Designing a minibinder against a fungal enzyme

The target is the putative glutathione-dependent formaldehyde-activating enzyme of Emericella nidulans.

Target sequence: MSSSLPLHPLLDNGISQGKPNFPGGKLYCHCASNKVEITLTSDVLHNHACGCSKCWKPKGSIFSVVGVVPTSALSVTANASKLAIIDKNAPIQRYACKECGVHLYGRIEVEHPFKGLDFVHVELSEGGGKEGWQGVQFAGFVSSLIGQGLDPELVPGVRERLKSLGLENYDALSPPLMDAIATWNAKRDGVVFRSSL

Starting binder: ESEIARELREGEFTEEELVKALDMGQEALEQVMEKDPFGESPESRRELRDLEVEFTIIIKKLEALQ

Predicted complex (target, then binder):
Amino acid sequence: MSSSLPLHPLLDNGISQGKPNFPGGKLYCHCASNKVEITLTSDVLHNHACGCSKCWKPKGSIFSVVGVVPTSALSVTANASKLAIIDKNAPIQRYACKECGVHLYGRIEVEHPFKGLDFVHVELSEGGGKEGWQGVQFAGFVSSLIGQGLDPELVPGVRERLKSLGLENYDALSPPLMDAIATWNAKRDGVVFRSSL
Amino acid sequence: ESEIARELREGEFTEEELVKALDMGQEALEQVMEKDPFGESPESRRELRDLEVEFTIIIKKLEALQ
């Protein structure tokens, strides 16, 4: 059952391997013309599947895929006027195209262990993220899918599918306990569970 | 076993009290993860182990009240 659930385009058909010393490249929004363009002068690091509700996800996917670069490696090289900050009060300042809604990058401006890193989605490249970018290395925040309405009975299968792809599931507490806590909170909040997000 | 875990195990609590304890545990977990996102320090690992036990007791008791 969970094996038919779309996880993400960079996960569903296997994980591409990156190239050593991949030089970076350009990422684009989804507009038909006058695309926002960002240019990265390095490969991403810590590229991972993220289940949290705040990360941008391609339509139909339950996970986001997000990697990091040094802030100094990222520049907006076209149509910067189309970028807007999603939530100015959030710890991660996420910049999205105000016309198509795609998130181009996130940046932390406050004191934080991740200050100085930008968060990006390599599937926004012309090669869909498969042309040499670092492959997905791990998964996190999997239990967060429950609060978004994914049926808790499906989550162990999702975790198994991630493991079969070679991805460790990083949660702060044991996965069964994390899922139990998330399930309790979702039921308390009135979430109606469904077989997909 | 932490003192909080012993109190949770031995005491009798209402659902409201257990939910409050769950919320306090969530706050503590968030503080550990903000301080040490990868849980690499011995202090953070001890805190996470304590939270694992405490949450286990809370969830079991909440489920028993169903």

All structures here are computed, and every effect on binding is a prediction, not a measurement.

Trial 1. The swaps Phe38Trp/Ile59Tyr/Leu62Met alter a binder loop and helix 3. Loop residue Phe38 rests on target Phe114, Ile59 on target Ala180 and Ile181, and Leu62 on target Trp184. The variant is predicted to bind far more weakly, so the starting design remains the incumbent. No reliable binding arrangement emerges. The larger rings may crowd the interface, but no single swap can be blamed.

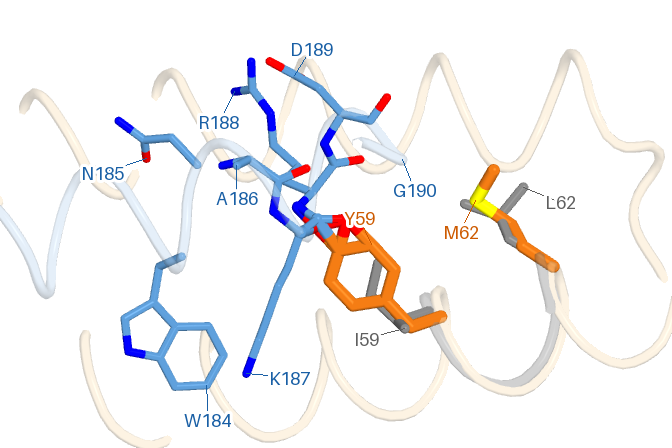
Ile59Tyr/Leu62Met is shown with the old binder overlaid on the new pose, old side chains in gray, new ones in orange and target residues Trp184 through Gly190 in blue. Throughout, dashed lines are the polar contacts of just the one model drawn; only those that persist from model to model count as bonds in the text.

Trial 2. Gln31Glu/Glu34Ile/Glu63Met changes two positions in binder helix 2 and one in helix 3. Glu34 grazes target Pro113, and the other two have no lasting contact. The result is a poorer predicted binder. Ile34 lies against target His112, while binder Phe38 leaves target Phe114 for His46. That shift in the loop may cost more than the isoleucine contributes.

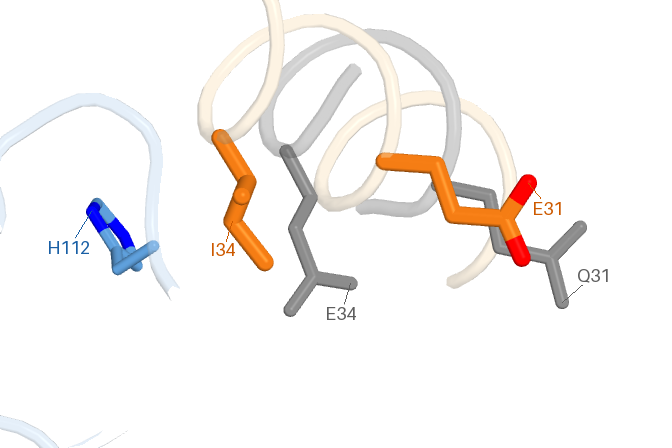
Gln31Glu/Glu34Ile is shown with target His112.

Trial 3. Gln26Val/Leu29Val puts two valines in binder helix 2, where Gln26 brushes target Ile181 and Asn185 and Leu29 sits against target Leu173. By the score, this design is far inferior. It cannot be placed on the target with confidence. Valine is short and branches close to the backbone, so the pair may both lose reach and weaken the helix.

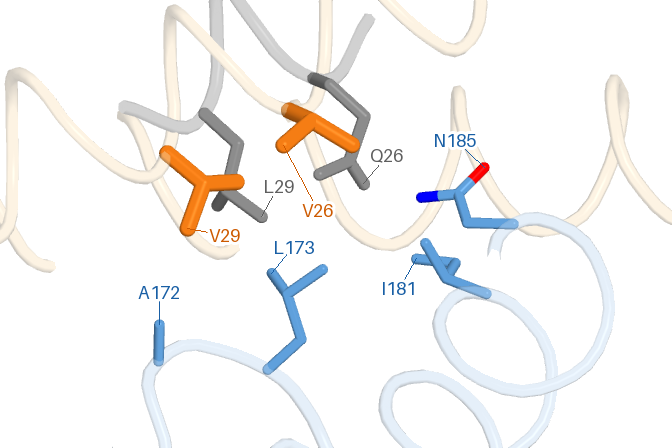
Gln26Val/Leu29Val appears with target Ala172, Leu173, Ile181 and Asn185.

Trial 4. The swaps are Leu22Asn/Met33Ile/Glu52Ser. In binder helix 2, Leu22 touches target Trp184 and Met33 touches target Ala172. In helix 3, Glu52 lies against target Leu173 and Leu177 and hydrogen-bonds to the backbone and side chain of target Ser174. Predicted binding is much weaker, and the model finds no dependable pose. Making a hydrophobic contact polar and shortening a hydrogen-bonding side chain are both plausible causes.

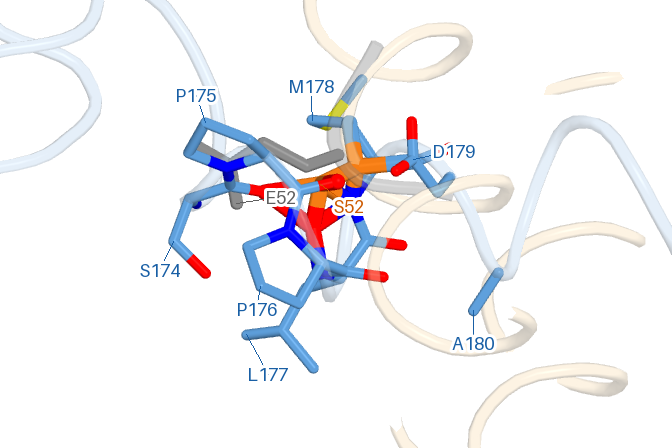
Glu52Ser is shown with target Ser174 through Ala180, the old binder overlaid on the new pose.

Trial 5. Leu48Tyr/Gln66Gly replaces a helix 3 leucine that contacts target Ala172 and the binder's last residue, which contacts target Trp184. Predicted binding is essentially unchanged, and the incumbent stays. Tyr48 only skims target Ala172 and Leu173, and Gly66 disengages, but binder Val19 gains target Trp184 and binder Leu29 gains target Ala172. The gains and losses may cancel.

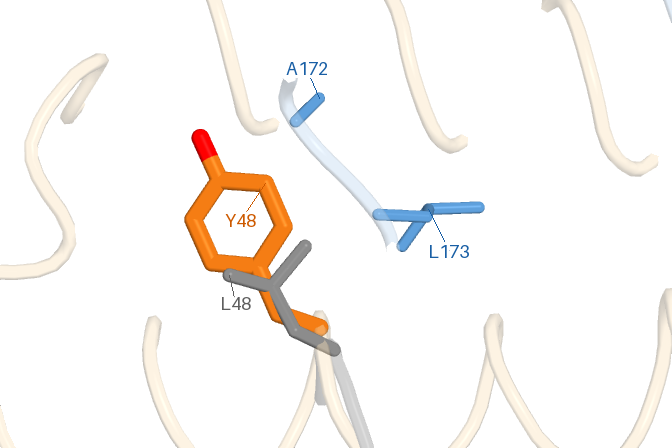
Leu48Tyr is drawn with target Ala172 and Leu173.

Trial 6. Pro37Trp/Gln66Phe adds two aromatic side chains. Pro37, in the binder loop, rests on target Phe114, and Gln66 on target Trp184. This is a much poorer predicted binder. Trp37 reaches target Ile92, Phe114, Phe119 and Phe141, Phe66 keeps Trp184, and binder Leu22 moves from Trp184 to target Ile181. The broader contacts do not explain the decline, though the loop may depend on proline's rigidity.

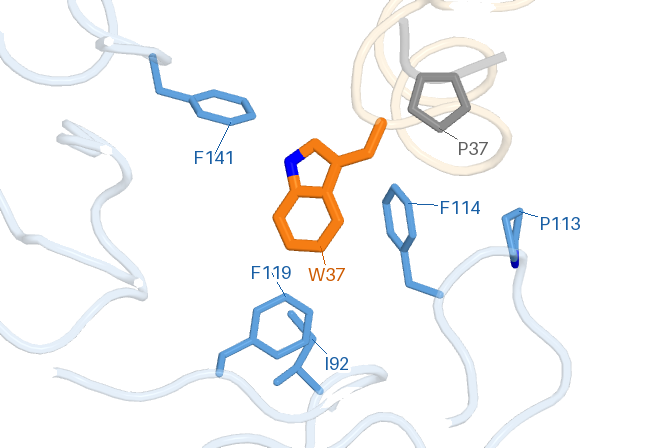
Pro37Trp is shown with target Ile92, Pro113, Phe114, Phe119 and Phe141.

Trial 7. In Gln26Leu/Asp50Glu, the old glutamine lightly touches target Ile181 and Asn185, while the aspartate in binder helix 3 has no stable target partner. The design is predicted to bind more weakly. Leu26 settles against Ile181, the backbone of binder Gly39 hydrogen-bonds to target Tyr170, and Glu50 stays unengaged. These gains leave the result unexplained; a polar side chain may simply suit the neighborhood of Asn185 better.

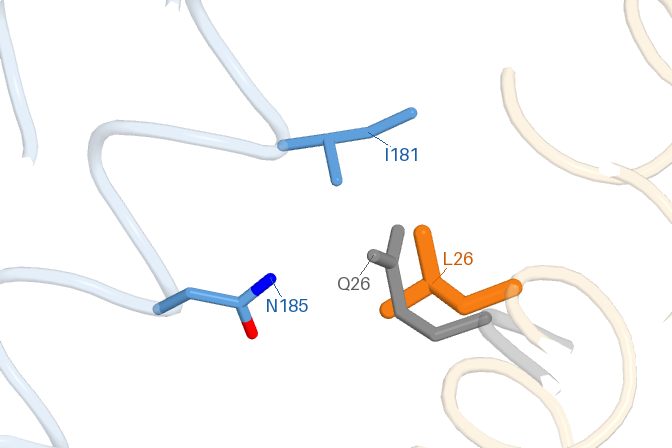
Gln26Leu appears with target Ile181 and Asn185.

Trial 8. Glu34Phe/Leu62Val enlarges the binder residue that grazes target Pro113 and shortens one that leans on target Trp184. The pair is inferior by the score. Phe34 meets target Pro91, Val110 and His112, and its backbone hydrogen-bonds to His112. Val62 still touches Trp184. Valine's lower helix propensity could outweigh the added packing, but this trial cannot separate the swaps.

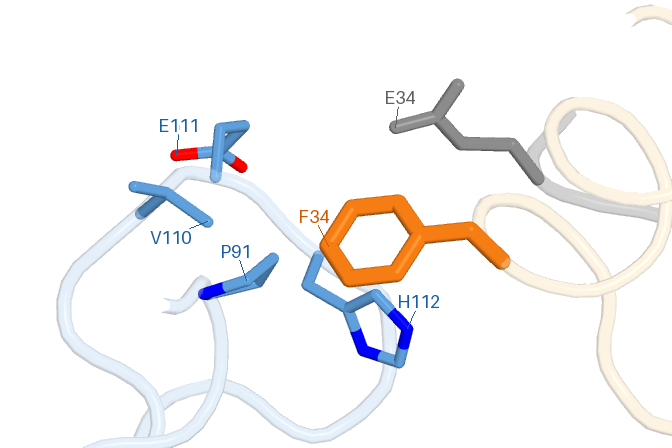
Glu34Phe is shown with target Pro91, Val110, Glu111 and His112.

Trial 9. The binder receives Phe38Tyr/Ile59Thr/Glu63His. Phe38 contacts target Phe114, Ile59 covers target Ala180 and Ile181, and Glu63 has no persistent partner. The variant is predicted to bind far more weakly. Its placement is too uncertain to assign contacts. Small, polar threonine may cover the hydrophobic patch poorly, and the hydroxyl added at position 38 may also interfere.

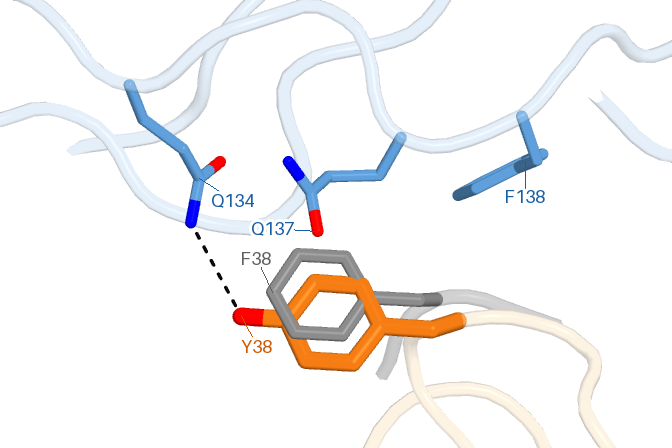
Phe38Tyr is drawn with target Gln134, Gln137 and Phe138, the old binder overlaid on the new pose.

Trial 10. Phe13Tyr/Ala21Met/Glu63Tyr changes binder residues in a loop, helix 2 and helix 3, none in steady contact with the target. The design is predicted to bind more tightly and becomes the incumbent, with all three swaps kept. Tyr63 lies against target Trp184 and hydrogen-bonds to the backbone of target Ala180. Binder Glu15 and Ile59 also gain Trp184, and binder Leu22 gains target Ile181. Since Tyr13 and Met21 remain off the interface, the ring and hydroxyl of Tyr63 are the likeliest contributors, although that swap is not tested alone.

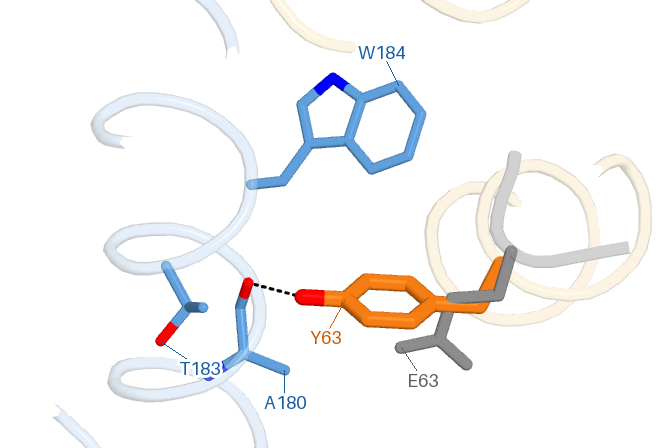
Glu63Tyr is shown with target Ala180, Thr183 and Trp184.

Trial 11. Next comes Asp23Ser/Thr56Tyr/Ile59Met. Asp23, in binder helix 2, forms a salt bridge with target Arg188. In helix 3, Thr56 grazes target Leu177, and Ile59 contacts target Ala180, Ile181 and Trp184. A poorer predicted binder results. The salt bridge disappears, Tyr56 still only grazes Leu177, and Met59 trades Ala180 for Leu177. Binder Glu15 and Leu22 also lose Trp184, suggesting that helix 2 has loosened at this end despite gains near target His112.

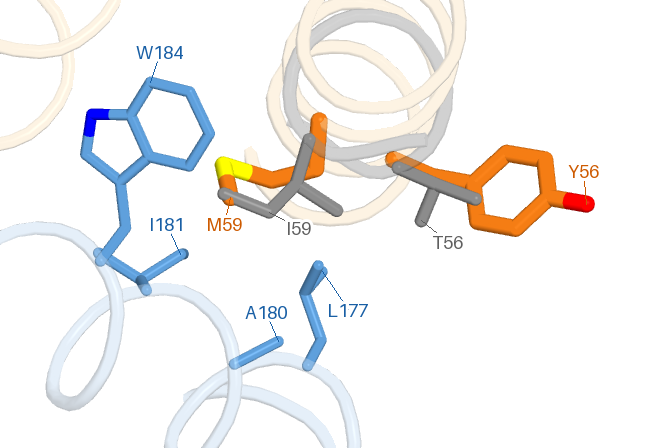
Thr56Tyr/Ile59Met appears with target Leu177, Ala180, Ile181 and Trp184.

Trial 12. Phe38Tyr/Leu62Arg/Gln66Leu alters the binder ring on target Phe114 and two residues on target Trp184. The score marks it as far inferior. Tyr38 keeps Phe114, adds target Phe138, and forms hydrogen bonds to target His48 and, through its backbone, Tyr170. Arg62 retains Trp184, but Leu66 disengages, and binder Glu15, Val19 and Leu22 each lose contact somewhere along that target helix. Gains at the loop may come at the expense of helix packing, and a charge may not suit position 62.

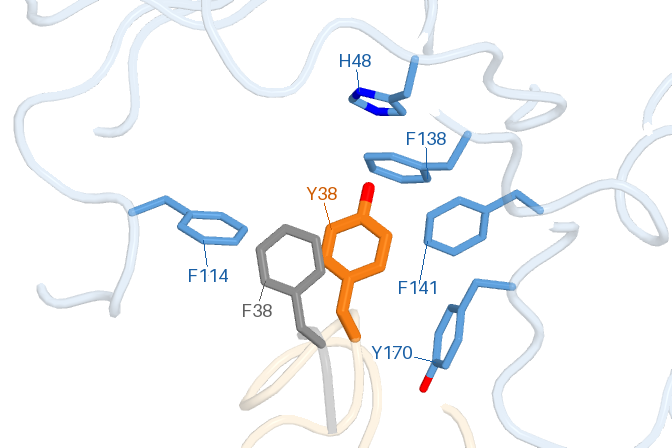
Phe38Tyr is shown with target His48, Phe114, Phe138, Phe141 and Tyr170.

Trial 13. The swaps are Met33Trp/Phe55Ile/Tyr63Trp. Met33 touches target Ala172; Phe55, in binder helix 3, spans target Leu173, Leu177 and Ile181; and Tyr63 engages target Ala180 and Trp184. The variant is about level by the score and is not kept. Trp33 moves to target Phe141, Ile55 retains Leu177 and Ile181, and Trp63 covers Ala180 and Trp184 without the hydrogen bond. These sites seem to accept other hydrophobic shapes, though opposing effects could be hidden.

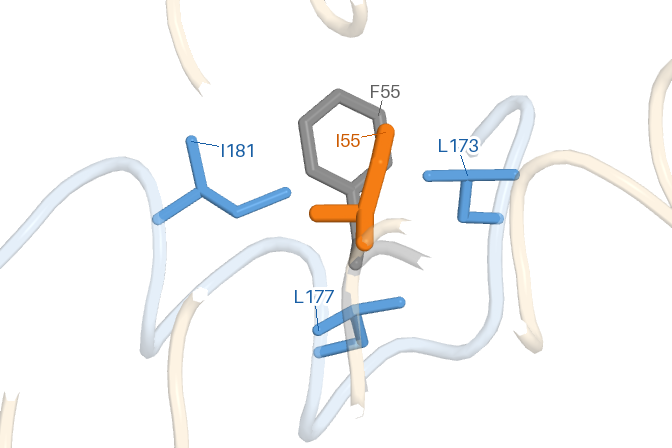
Phe55Ile is drawn with target Leu173, Leu177 and Ile181.

Trial 14. Glu34Phe/Pro42Glu replaces a glutamate that brushes target His112 and Pro113 and a proline in binder helix 3 with no lasting target contact. This is a slightly better predicted binder, and both swaps enter the incumbent. Phe34 rests on target Pro91 and His112, with a backbone hydrogen bond to the latter, and binder Met33 gains target Phe141. Glu42 stays off the interface. The ring probably suits these target loops, which casts suspicion on Leu62Val in trial 8, although the parent designs differ.

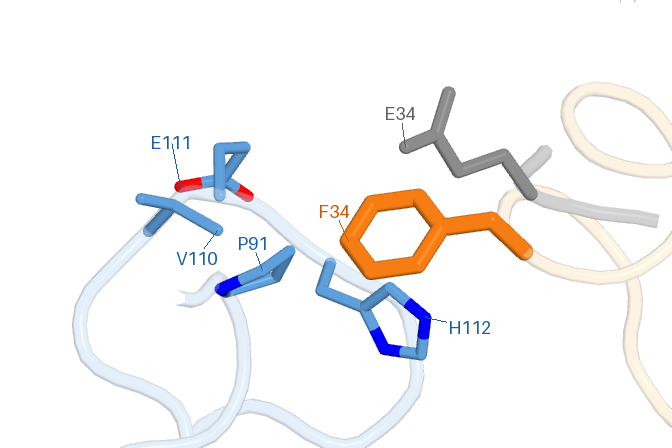
Glu34Phe appears with target Pro91, Val110, Glu111 and His112.

Trial 15. In Glu15Gln/Phe55Leu/Lys60Glu, Glu15 of binder helix 2 now only skims target Trp184, Phe55 spans target Leu173, Leu177 and Ile181, and Lys60 of helix 3 has no steady partner. Superior by the score, the design becomes the incumbent with all three swaps. Leu55 keeps Leu177 and Ile181, Gln15 still skims Trp184, and Glu60 remains free, while binder Tyr63 adds packing against target Ala180. The smaller leucine may let the helices settle together, but the altered charges could also matter.

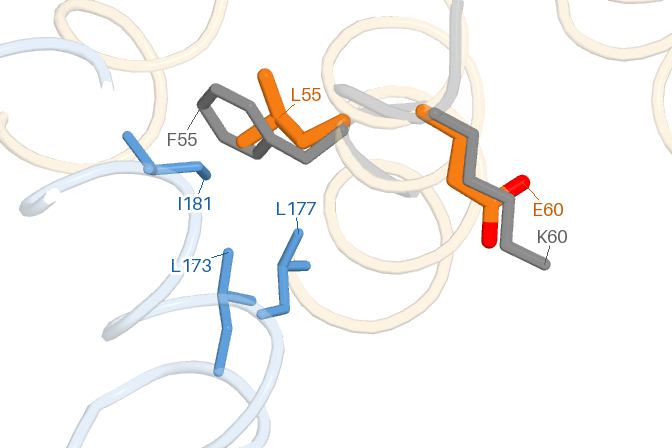
Phe55Leu/Lys60Glu is shown with target Leu173, Leu177 and Ile181.

Trial 16. Phe38Trp/Glu52His/Tyr63Ile is applied to the binder. Phe38 touches target His46 and Phe114, Glu52 hydrogen-bonds to target Ser174, and Tyr63 lies against target Ala180 and Trp184, bonding to their backbones. The variant is predicted to bind much more weakly. Trp38 adds target Phe138, but His52 keeps only the bond to the serine side chain, and Ile63 scarcely reaches Trp184. Losing the bonds to the target backbone and the ring at position 63 probably outweighs the gain.

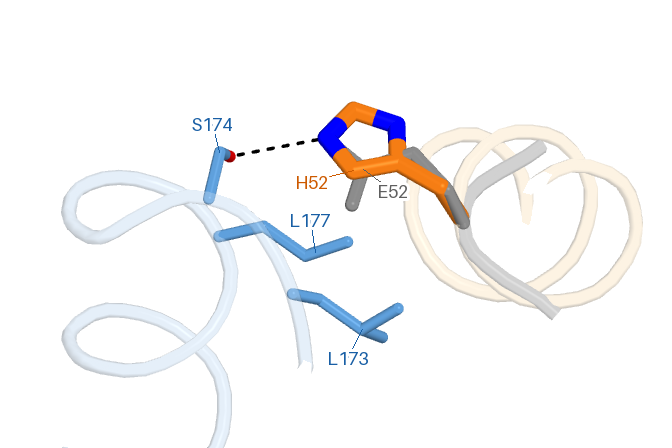
Glu52His is drawn with target Leu173, Ser174 and Leu177.

Trial 17. The swaps are Gln26Trp/Leu29Trp/Glu52Ile. In the incumbent, Gln26 contacts target Ile181 and hydrogen-bonds to target Asn185, Leu29 sits on target Leu173 and Met178, and Glu52 bonds to target Ser174. The outcome is a far poorer predicted binder, with no trustworthy pose. Two tryptophans may overfill the space beside helix 2, and an isoleucine side chain cannot make the glutamate's hydrogen bonds.

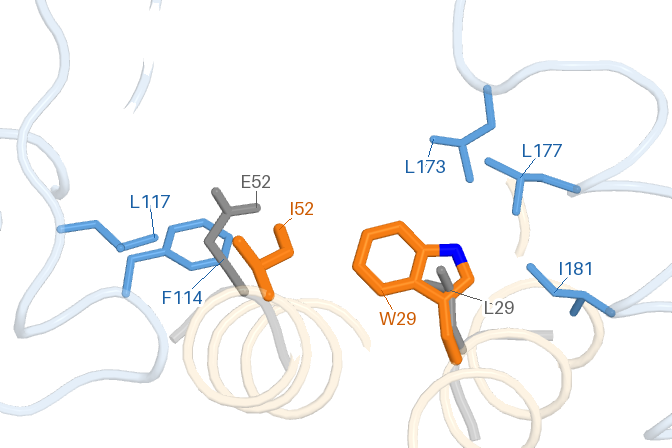
Leu29Trp/Glu52Ile is shown with target Phe114, Leu117, Leu173, Leu177 and Ile181, the old binder overlaid on the new pose.

The best design overall is that of trial 15, which carries Phe13Tyr/Glu15Gln/Ala21Met/Glu34Phe/Pro42Glu/Phe55Leu/Lys60Glu/Glu63Tyr. It is predicted to bind far more tightly than the start, through a confidently modeled interface.

Final binder: ESEIARELREGEYTQEELVKMLDMGQEALEQVMFKDPFGESEESRRELRDLEVELTIIIEKLYALQ

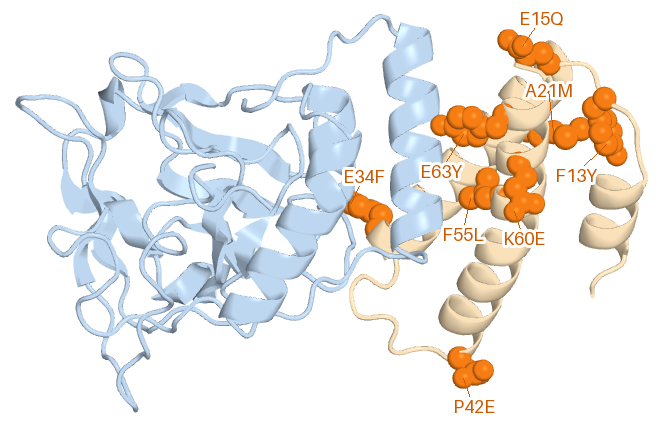
The final complex has the target in pale blue, the binder in pale orange and side chains that differ from the start as orange spheres.

The predictions favor a binder that covers the target's hydrophobic stretch of Leu173, Leu177, Ala180, Ile181 and Trp184. Binder leucines 22, 29, 48, 55 and 62, together with Ile59, supply this surface. Position 63 favors an aromatic ring against target Trp184, and tyrosine there also bonds to the target backbone. Polar partners flank the patch: binder Glu52 for target Ser174, binder Gln26 for target Asn185, and binder Asp23 for target Arg188. Against the target loops bearing Pro91, His112, Phe114 and Phe141, the favored binder offers Met33, Phe34, Pro37 and Phe38.

The predictions disfavor designs that replace binder Glu52 or Asp23, put small polar residues at 22 or 59, use valine or tryptophan at 26 and 29, enlarge loop residues 37 and 38, or exchange Leu62. Each warning rests on combined swaps, so none is established for one position alone. Extra contacts are an unreliable guide here, since several designs gain them and are still predicted to bind more weakly.